# Design review: a nanobody against a bacterial DUF2442 protein

The target was a bacterial DUF2442 domain-containing protein, possibly a single domain of it: MKPHHHVSDLKFENDFLIVTIDGETKRYALKEISPILLNAPTAARNIFDISPSGYGIHWPVLDEDISIDGLLGIRHAPHRKKESALSNRLAQ

The starting nanobody, numbered sequentially rather than by an antibody scheme, was: QVQLVESGGGVVQTGDSLMLSCTVSGHTSSIFALGWFRQTPRKQREFVAAITTDEDYTIYGNSVKGRFTVSRDNAKNMVYLRMNSLKPEDTAVYFCAVYNRVPDSGLNLSNPDYWGQGTQVTVSS

Modelled complex:
Amino acid sequence: MKPHHHVSDLKFENDFLIVTIDGETKRYALKEISPILLNAPTAARNIFDISPSGYGIHWPVLDEDISIDGLLGIRHAPHRKKESALSNRLAQ
Amino acid sequence: QVQLVESGGGVVQTGDSLMLSCTVSGHTSSIFALGWFRQTPRKQREFVAAITTDEDYTIYGNSVKGRFTVSRDNAKNMVYLRMNSLKPEDTAVYFCAVYNRVPDSGLNLSNPDYWGQGTQVTVSS
């Protein structure tokens, strides 16, 4: 199977989500991408399921989902696509 | 470095209950979570349940939620799967699984580090 994105090495540091997407390490402030993850107990947010299809990450204890394309849109836009991209990810 | 031995499988009827056990031995101090997978003759391995060692968080696959209960005995290095309201669709080889703690990393439920040899559960209609 050819995944949509290759996602690995997910961890958390100082209220940031750190993840490697398509060979590049990305950093995302939790307050910008998921208040649920920001306010979660550390043990709960460290339990996740990275979709083998490469479309998303699921946190089963928290019932939270983040799409990979949504993350990349936040980091990719030189003209800053702000909260609307995150709102689309939360509608999943 | 970790050895896993499942037990408790067998043949039961629809609606019955069954409890599986897994004894974990070897170097157990780094274990972060213990769980169960199952595999049918269709060769797809399916996540069943897991329990973490730190906060006793339990996670269940959608097909077993509400019917199965995962638990553990810290002193004996054992993990259990209590299976209630069994259905023919639950027929599978059940594997014990262990997730080791990786420094500065979380737990990806799709990637256990060690597997047992499995125990057969057969549910007759």

All structures and outcomes here were computed by a structural model and, though plausible, have not been checked by experiment.

## 1. Y57D/G106Y

The first candidate swapped the binder's Tyr57 in CDR2 and Gly106 in CDR3. The starting design, its parent, had no reliable placement on the target, so neither residue had known contacts. Predicted binding was essentially unchanged. The candidate could not be placed either and was set aside.

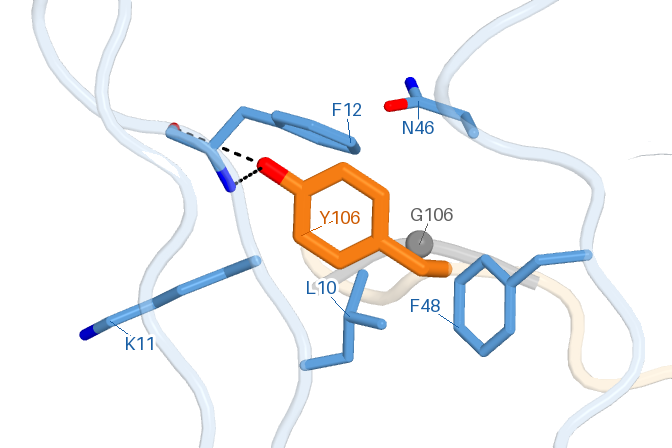
G106Y near target Leu10, Asn46 and Phe48, with the old side chain gray, the new one orange and target residues blue. In every panel, a dashed line is a polar contact in that particular model; the text goes by what most predictions agree on, which may be fewer bonds.

## 2. D104Y/N108Y/L109E

These swaps replaced three CDR3 residues of the same unplaced parent. The modelled interface deteriorated. With neither design reliably docked, there were no contacts to explain why.

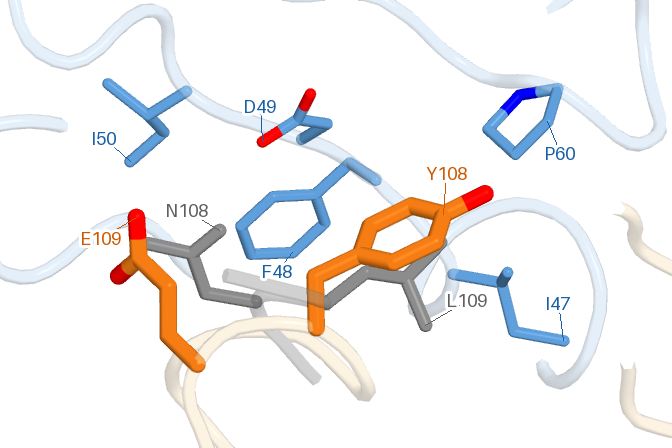
N108Y and L109E near target Ile47, Phe48, Asp49 and Ile50.

## 3. I59V/D104R/L109P

This candidate shortened Ile59 in CDR2 and replaced Asp104 and Leu109 in CDR3, all still without known partners. It was predicted to impair binding. Its position remained uncertain, and no single swap could be blamed.

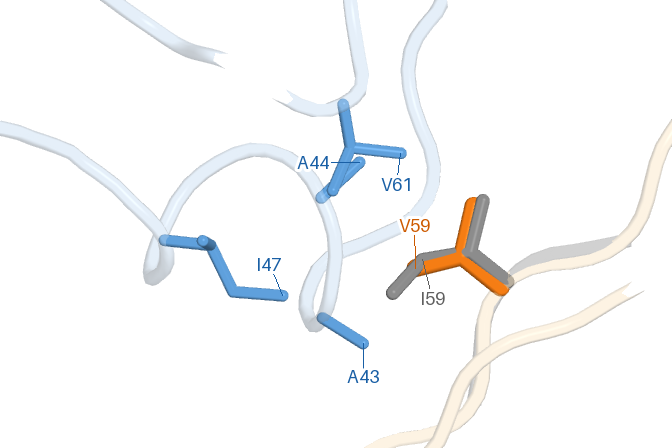
I59V near target Ala43, Ile47 and Val61, with the old binder overlaid on the new pose.

## 4. S105Y

Ser105 in CDR3, also without assignable contacts, became tyrosine. The modelled interface improved, and this candidate became the parent. The nanobody now had a defined position, with Tyr105 resting against target Asp9 and Lys11. A broad ring can cover the hydrocarbon stem of a lysine as serine cannot, which may have anchored the loop.

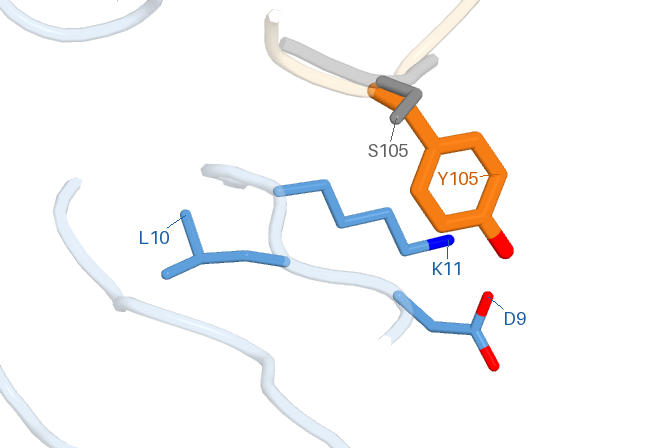
S105Y beside target Asp9, Leu10 and Lys11.

## 5. G106W

The binder's Gly106, which grazed target Leu10, Asn46 and Phe48, was swapped for tryptophan. A large loss of binding was predicted, and the candidate no longer docked reliably. The backbone probably ran too close to the target here to leave room for an indole.

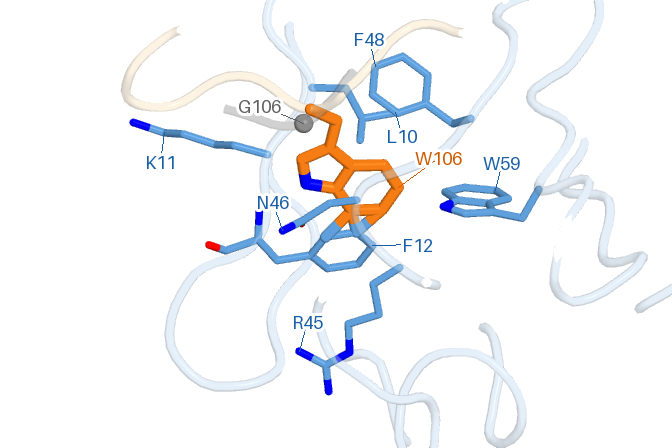
G106W among target Leu10, Phe12, Asn46 and Phe48.

## 6. I59W

Tryptophan replaced the binder's Ile59, which lay against target Ile47 and Pro60. The modelled interface deteriorated, and the placement became uncertain. Although the patch was hydrophobic, a wide, rigid ring may have fitted it poorly.

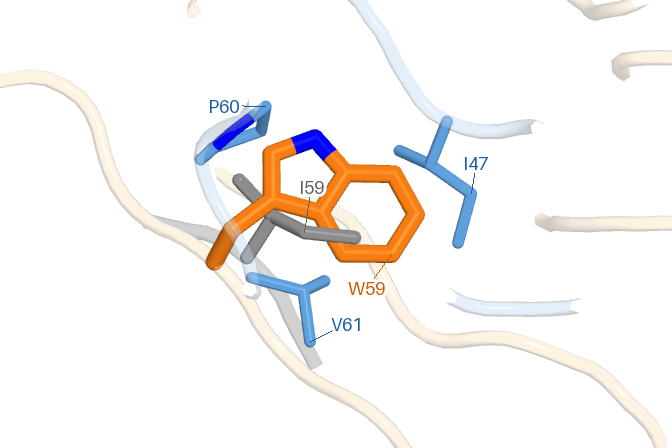
I59W beside target Ile47, Pro60 and Val61.

## 7. S110T

Ser110 in CDR3 hydrogen-bonded to target Asp49. Swapping it for threonine was predicted to impair binding, and left no dependable pose. Threonine retained a hydroxyl, so its extra methyl may have crowded the site or turned that hydroxyl away.

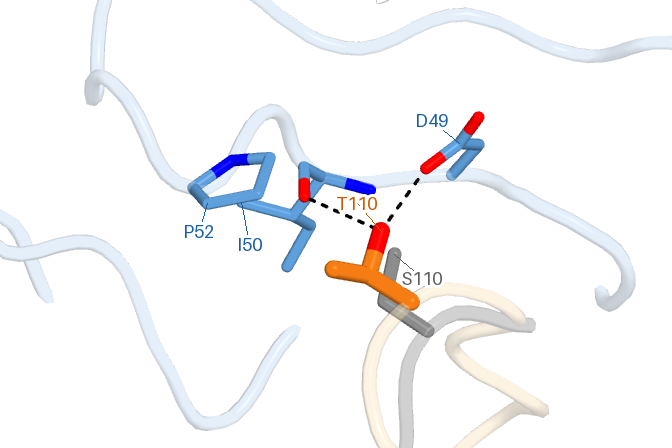
S110T near target Asp49, Ile50 and Pro52.

## 8. N108P

Proline replaced the binder's Asn108, which touched target Phe48 and Ile50 and hydrogen-bonded to the Ile50 backbone. The modelled interface deteriorated, again without a settled position. Proline restricts the main chain, and may have bent a stretch of CDR3 that needed to lie along the target.

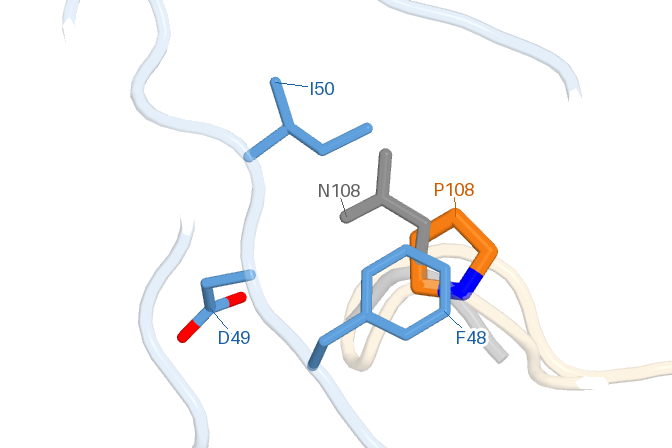
N108P beside target Phe48, Asp49 and Ile50.

## 9. L107V

The binder's Leu107, swapped here for valine, touched target Ile47 and formed main-chain hydrogen bonds with Asn46 and Phe48. The modelled interface improved greatly, giving a new parent.

Val107 kept those bonds but gave up the Ile47 contact. Binder Phe32 in CDR1 gained target Ala43 and Asn46, while binder Tyr57 and Leu109 lost target Ile47 and Pro60, respectively. Valine favors an extended backbone, so it may have steadied the strand-like pairing and let the nanobody reseat.

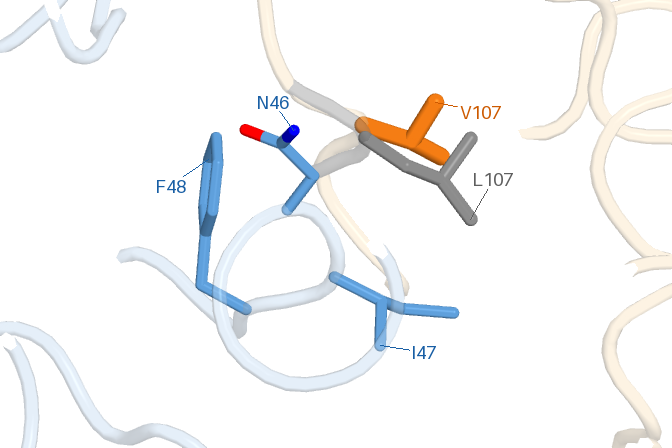
L107V alongside target Asn46, Ile47 and Phe48.

## 10. E55W/D104Y

Aromatics replaced the binder's Glu55 in CDR2, which brushed target Ala43, and Asp104, which brushed target Lys11 and Phe12. Together they were predicted to impair binding severely.

Trp55 settled against Ala43, while Tyr104 stayed peripheral. Binder Phe32 lost target Ala43 and Asn46, and binder Leu109 lost target Asp49. The added bulk may have displaced more useful contacts than it supplied.

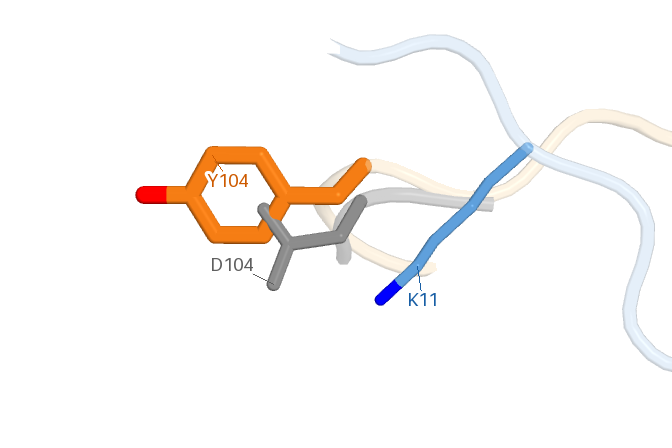
D104Y near target Lys11.

## 11. G106A/N108R

In the parent, Gly106 shared a main-chain hydrogen bond with target Leu10, while Asn108 lay on target Phe48 and Ile50 and bonded to the latter's backbone. With alanine and arginine in their places, the modelled interface improved, and both were carried forward.

Ala106 kept its bond and nestled against Leu10, Asn46 and Phe48, apparently filling a space too small for tryptophan. Arg108 lost the bond to Ile50 but spanned Phe48, Asp49 and Ile50, forming a salt bridge with Asp49. Either swap could have driven the gain.

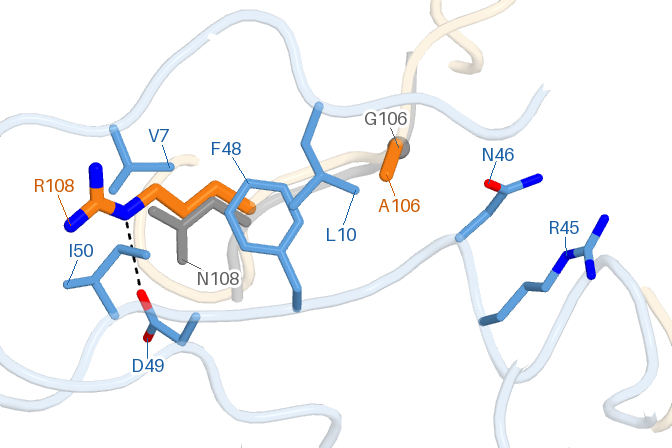
G106A and N108R among target Leu10, Asn46, Phe48, Asp49 and Ile50.

## 12. Y57F/Y105D/A106G

These swaps affected three binder contacts: Tyr57 on target Pro41, Ala43, Ala44 and Val61; Tyr105 on target Asp9 and Lys11; and Ala106 on target Leu10, Asn46 and Phe48. The modelled interface deteriorated sharply.

Phe57 preserved its contacts, but Asp105 only skimmed the target and Gly106 kept just its main-chain bond. A new backbone bond from binder Asp104 to target Phe12 did not compensate. Lost CDR3 packing was the likeliest cause, perhaps worsened by a negative charge near Asp9.

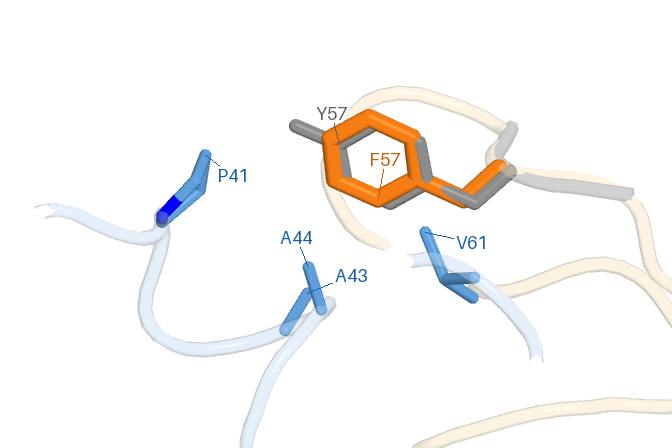
Y57F against target Pro41, Ala43, Ala44 and Val61.

## 13. I31V

Ile31 in CDR1, which had no persistent contact with the target, was shortened to valine. Predicted binding held about level, and the parent stayed. Val31 was equally uninvolved, which probably explained the indifference.

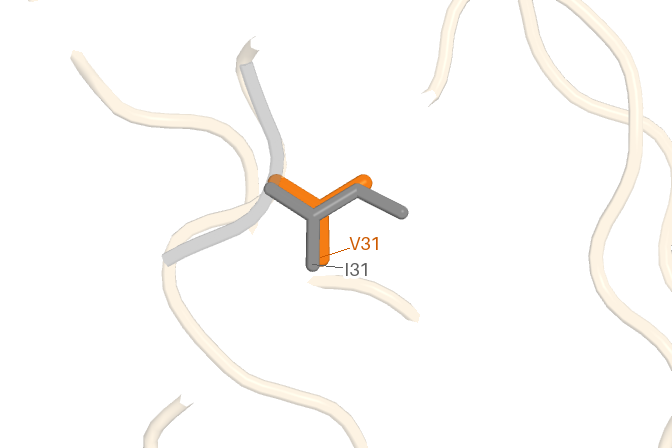
I31V, with no target residue close enough to be drawn.

## 14. P103G/D104G/N111E

Of these CDR3 residues, only Asp104 reached the target, lightly touching Lys11 and Phe12. The three swaps were predicted to improve binding, and the candidate became the parent.

Gly103 and Glu111 made no lasting contacts, and Gly104 only grazed target Leu10, Lys11 and Asn46. However, binder Arg101 now pressed against Asn46. The glycines may have let the loop relax, though no swap was isolated.

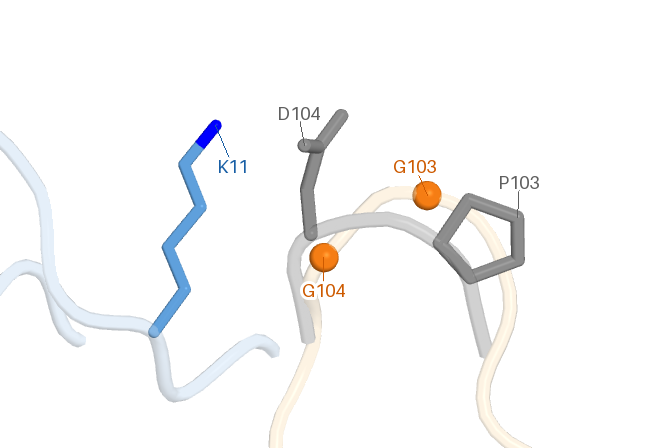
D104G and P103G near target Lys11.

## 15. R101S/R108G

This candidate removed two CDR3 arginines. Arg101 touched and hydrogen-bonded to target Asn46, while Arg108 covered target Phe48, Asp49 and Ile50. Predicted binding was heavily impaired.

Ser101 and Gly108 hardly reached their former partners. Binder Tyr57, Val107 and Ser110 also lost contacts, despite new ones from binder Thr52 and Asp54 to target Ala43. Removing both long side chains probably let the whole interface shift.

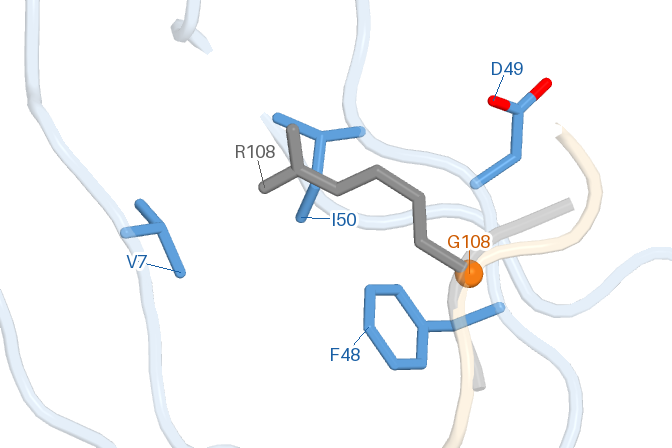
R108G near target Phe48, Asp49 and Ile50.

## 16. I59M

Methionine replaced the binder's Ile59, now lying on target Ile47, Pro60 and Val61. The modelled interface was neither better nor worse, so isoleucine stayed. Met59 kept the same partners, and binder Leu109 gained target Pro60. A flexible aliphatic chain seemed to fit where tryptophan had not.

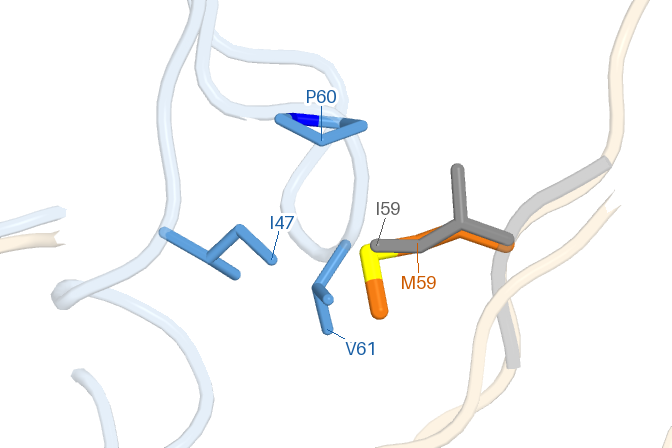
I59M against target Ile47, Pro60 and Val61.

## 17. D54I/Y57R/L109G

The binder's Asp54 touched target Ala43, and Tyr57 covered target Pro41, Ala43, Ala44 and Val61. Binder Leu109 lay on target Ile47 and Asp49, with a main-chain bond to Phe48. Swapping all three made the modelled interface deteriorate badly, and no reliable placement survived. Arginine on a nonpolar patch and glycine in the paired stretch were both plausible causes.

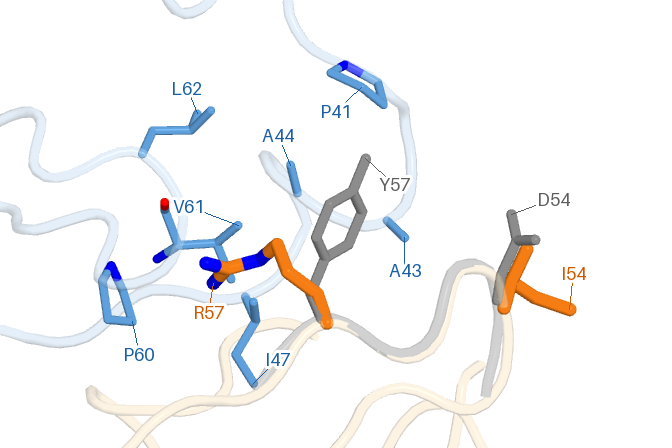
Y57R and D54I near target Pro41, Ala43, Ala44 and Val61, with the variant overlaid on the parent's pose.

## 18. Y105F

This swap removed the hydroxyl from the binder's Tyr105, which rested on target Asp9 and Lys11. It made little difference to predicted binding and was not kept. Phe105 held both contacts, suggesting that the ring did the work.

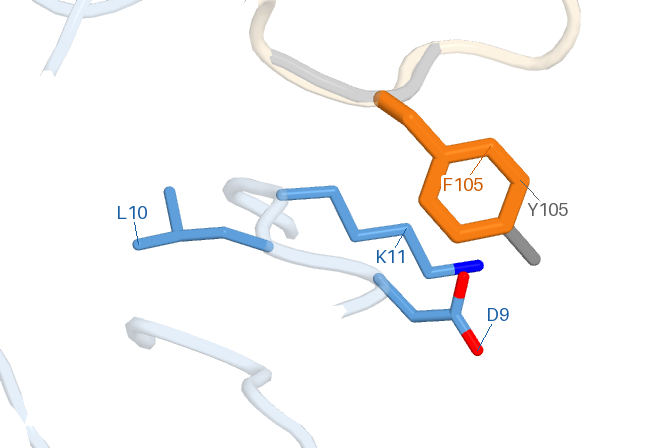
Y105F beside target Asp9, Leu10 and Lys11.

## 19. R101L/A106P

Leucine replaced the binder's Arg101, hydrogen-bonded to target Asn46. Proline replaced Ala106, which sat against target Leu10, Asn46 and Phe48 and bonded to the Leu10 backbone. The pair was predicted to impair binding.

Leu101 still touched Asn46, and Pro106 additionally reached target Lys11 and Phe12, but both hydrogen bonds disappeared. Neither leucine's side chain nor proline's backbone nitrogen can donate one, and extra packing apparently could not compensate.

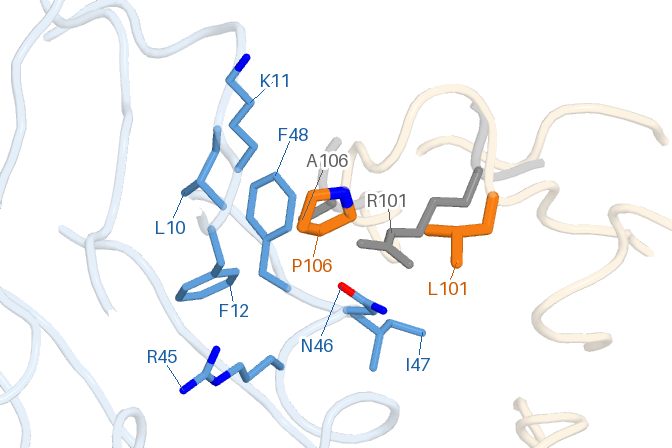
A106P and R101L among target Leu10, Lys11, Phe12, Asn46 and Phe48.

## The final design and what the target favors

Candidate 14 was the best overall, with a confidently modelled interface and far better predicted binding than the start. It carried P103G/D104G/S105Y/G106A/L107V/N108R/N111E.

Final sequence: QVQLVESGGGVVQTGDSLMLSCTVSGHTSSIFALGWFRQTPRKQREFVAAITTDEDYTIYGNSVKGRFTVSRDNAKNMVYLRMNSLKPEDTAVYFCAVYNRVGGYAVRLSEPDYWGQGTQVTVSS

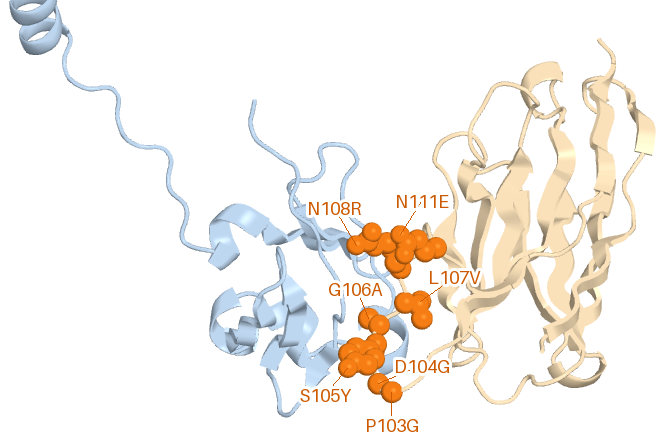
The whole final complex, with the target pale blue, the binder pale orange and side chains that differ from the start as orange spheres.

The predictions favored a CDR3 joined to the target backbone to backbone: binder position 106 with target Leu10, 107 with Asn46 and Phe48, and 109 with Phe48. Along this stretch, they preferred an aromatic ring at 105, a small residue such as alanine at 106, valine over leucine at 107, and serine at 110 to bond with target Asp49. Arginines at 101 and 108 and leucine at 109 also carried contacts, though they were tested only in combinations, as were the glycines at 103 and 104.

Outside CDR3, the modelled interface rested on binder Phe32 against target Ala43, Asn46 and Ile47, with Asp54 also touching Ala43. An aromatic at binder position 57 covered target Pro41, Ala43, Ala44 and Val61, while isoleucine or methionine at 59 suited target Ile47, Pro60 and Val61.

The predictions disfavored tryptophan at 59 or 106, proline at 108 and threonine at 110. Combined swaps also argued against proline at 106, paired aromatics at 55 and 104, and stripping back the side chains that covered the target. Added contact was generally a poor trade when it cost hydrogen bonds or established packing.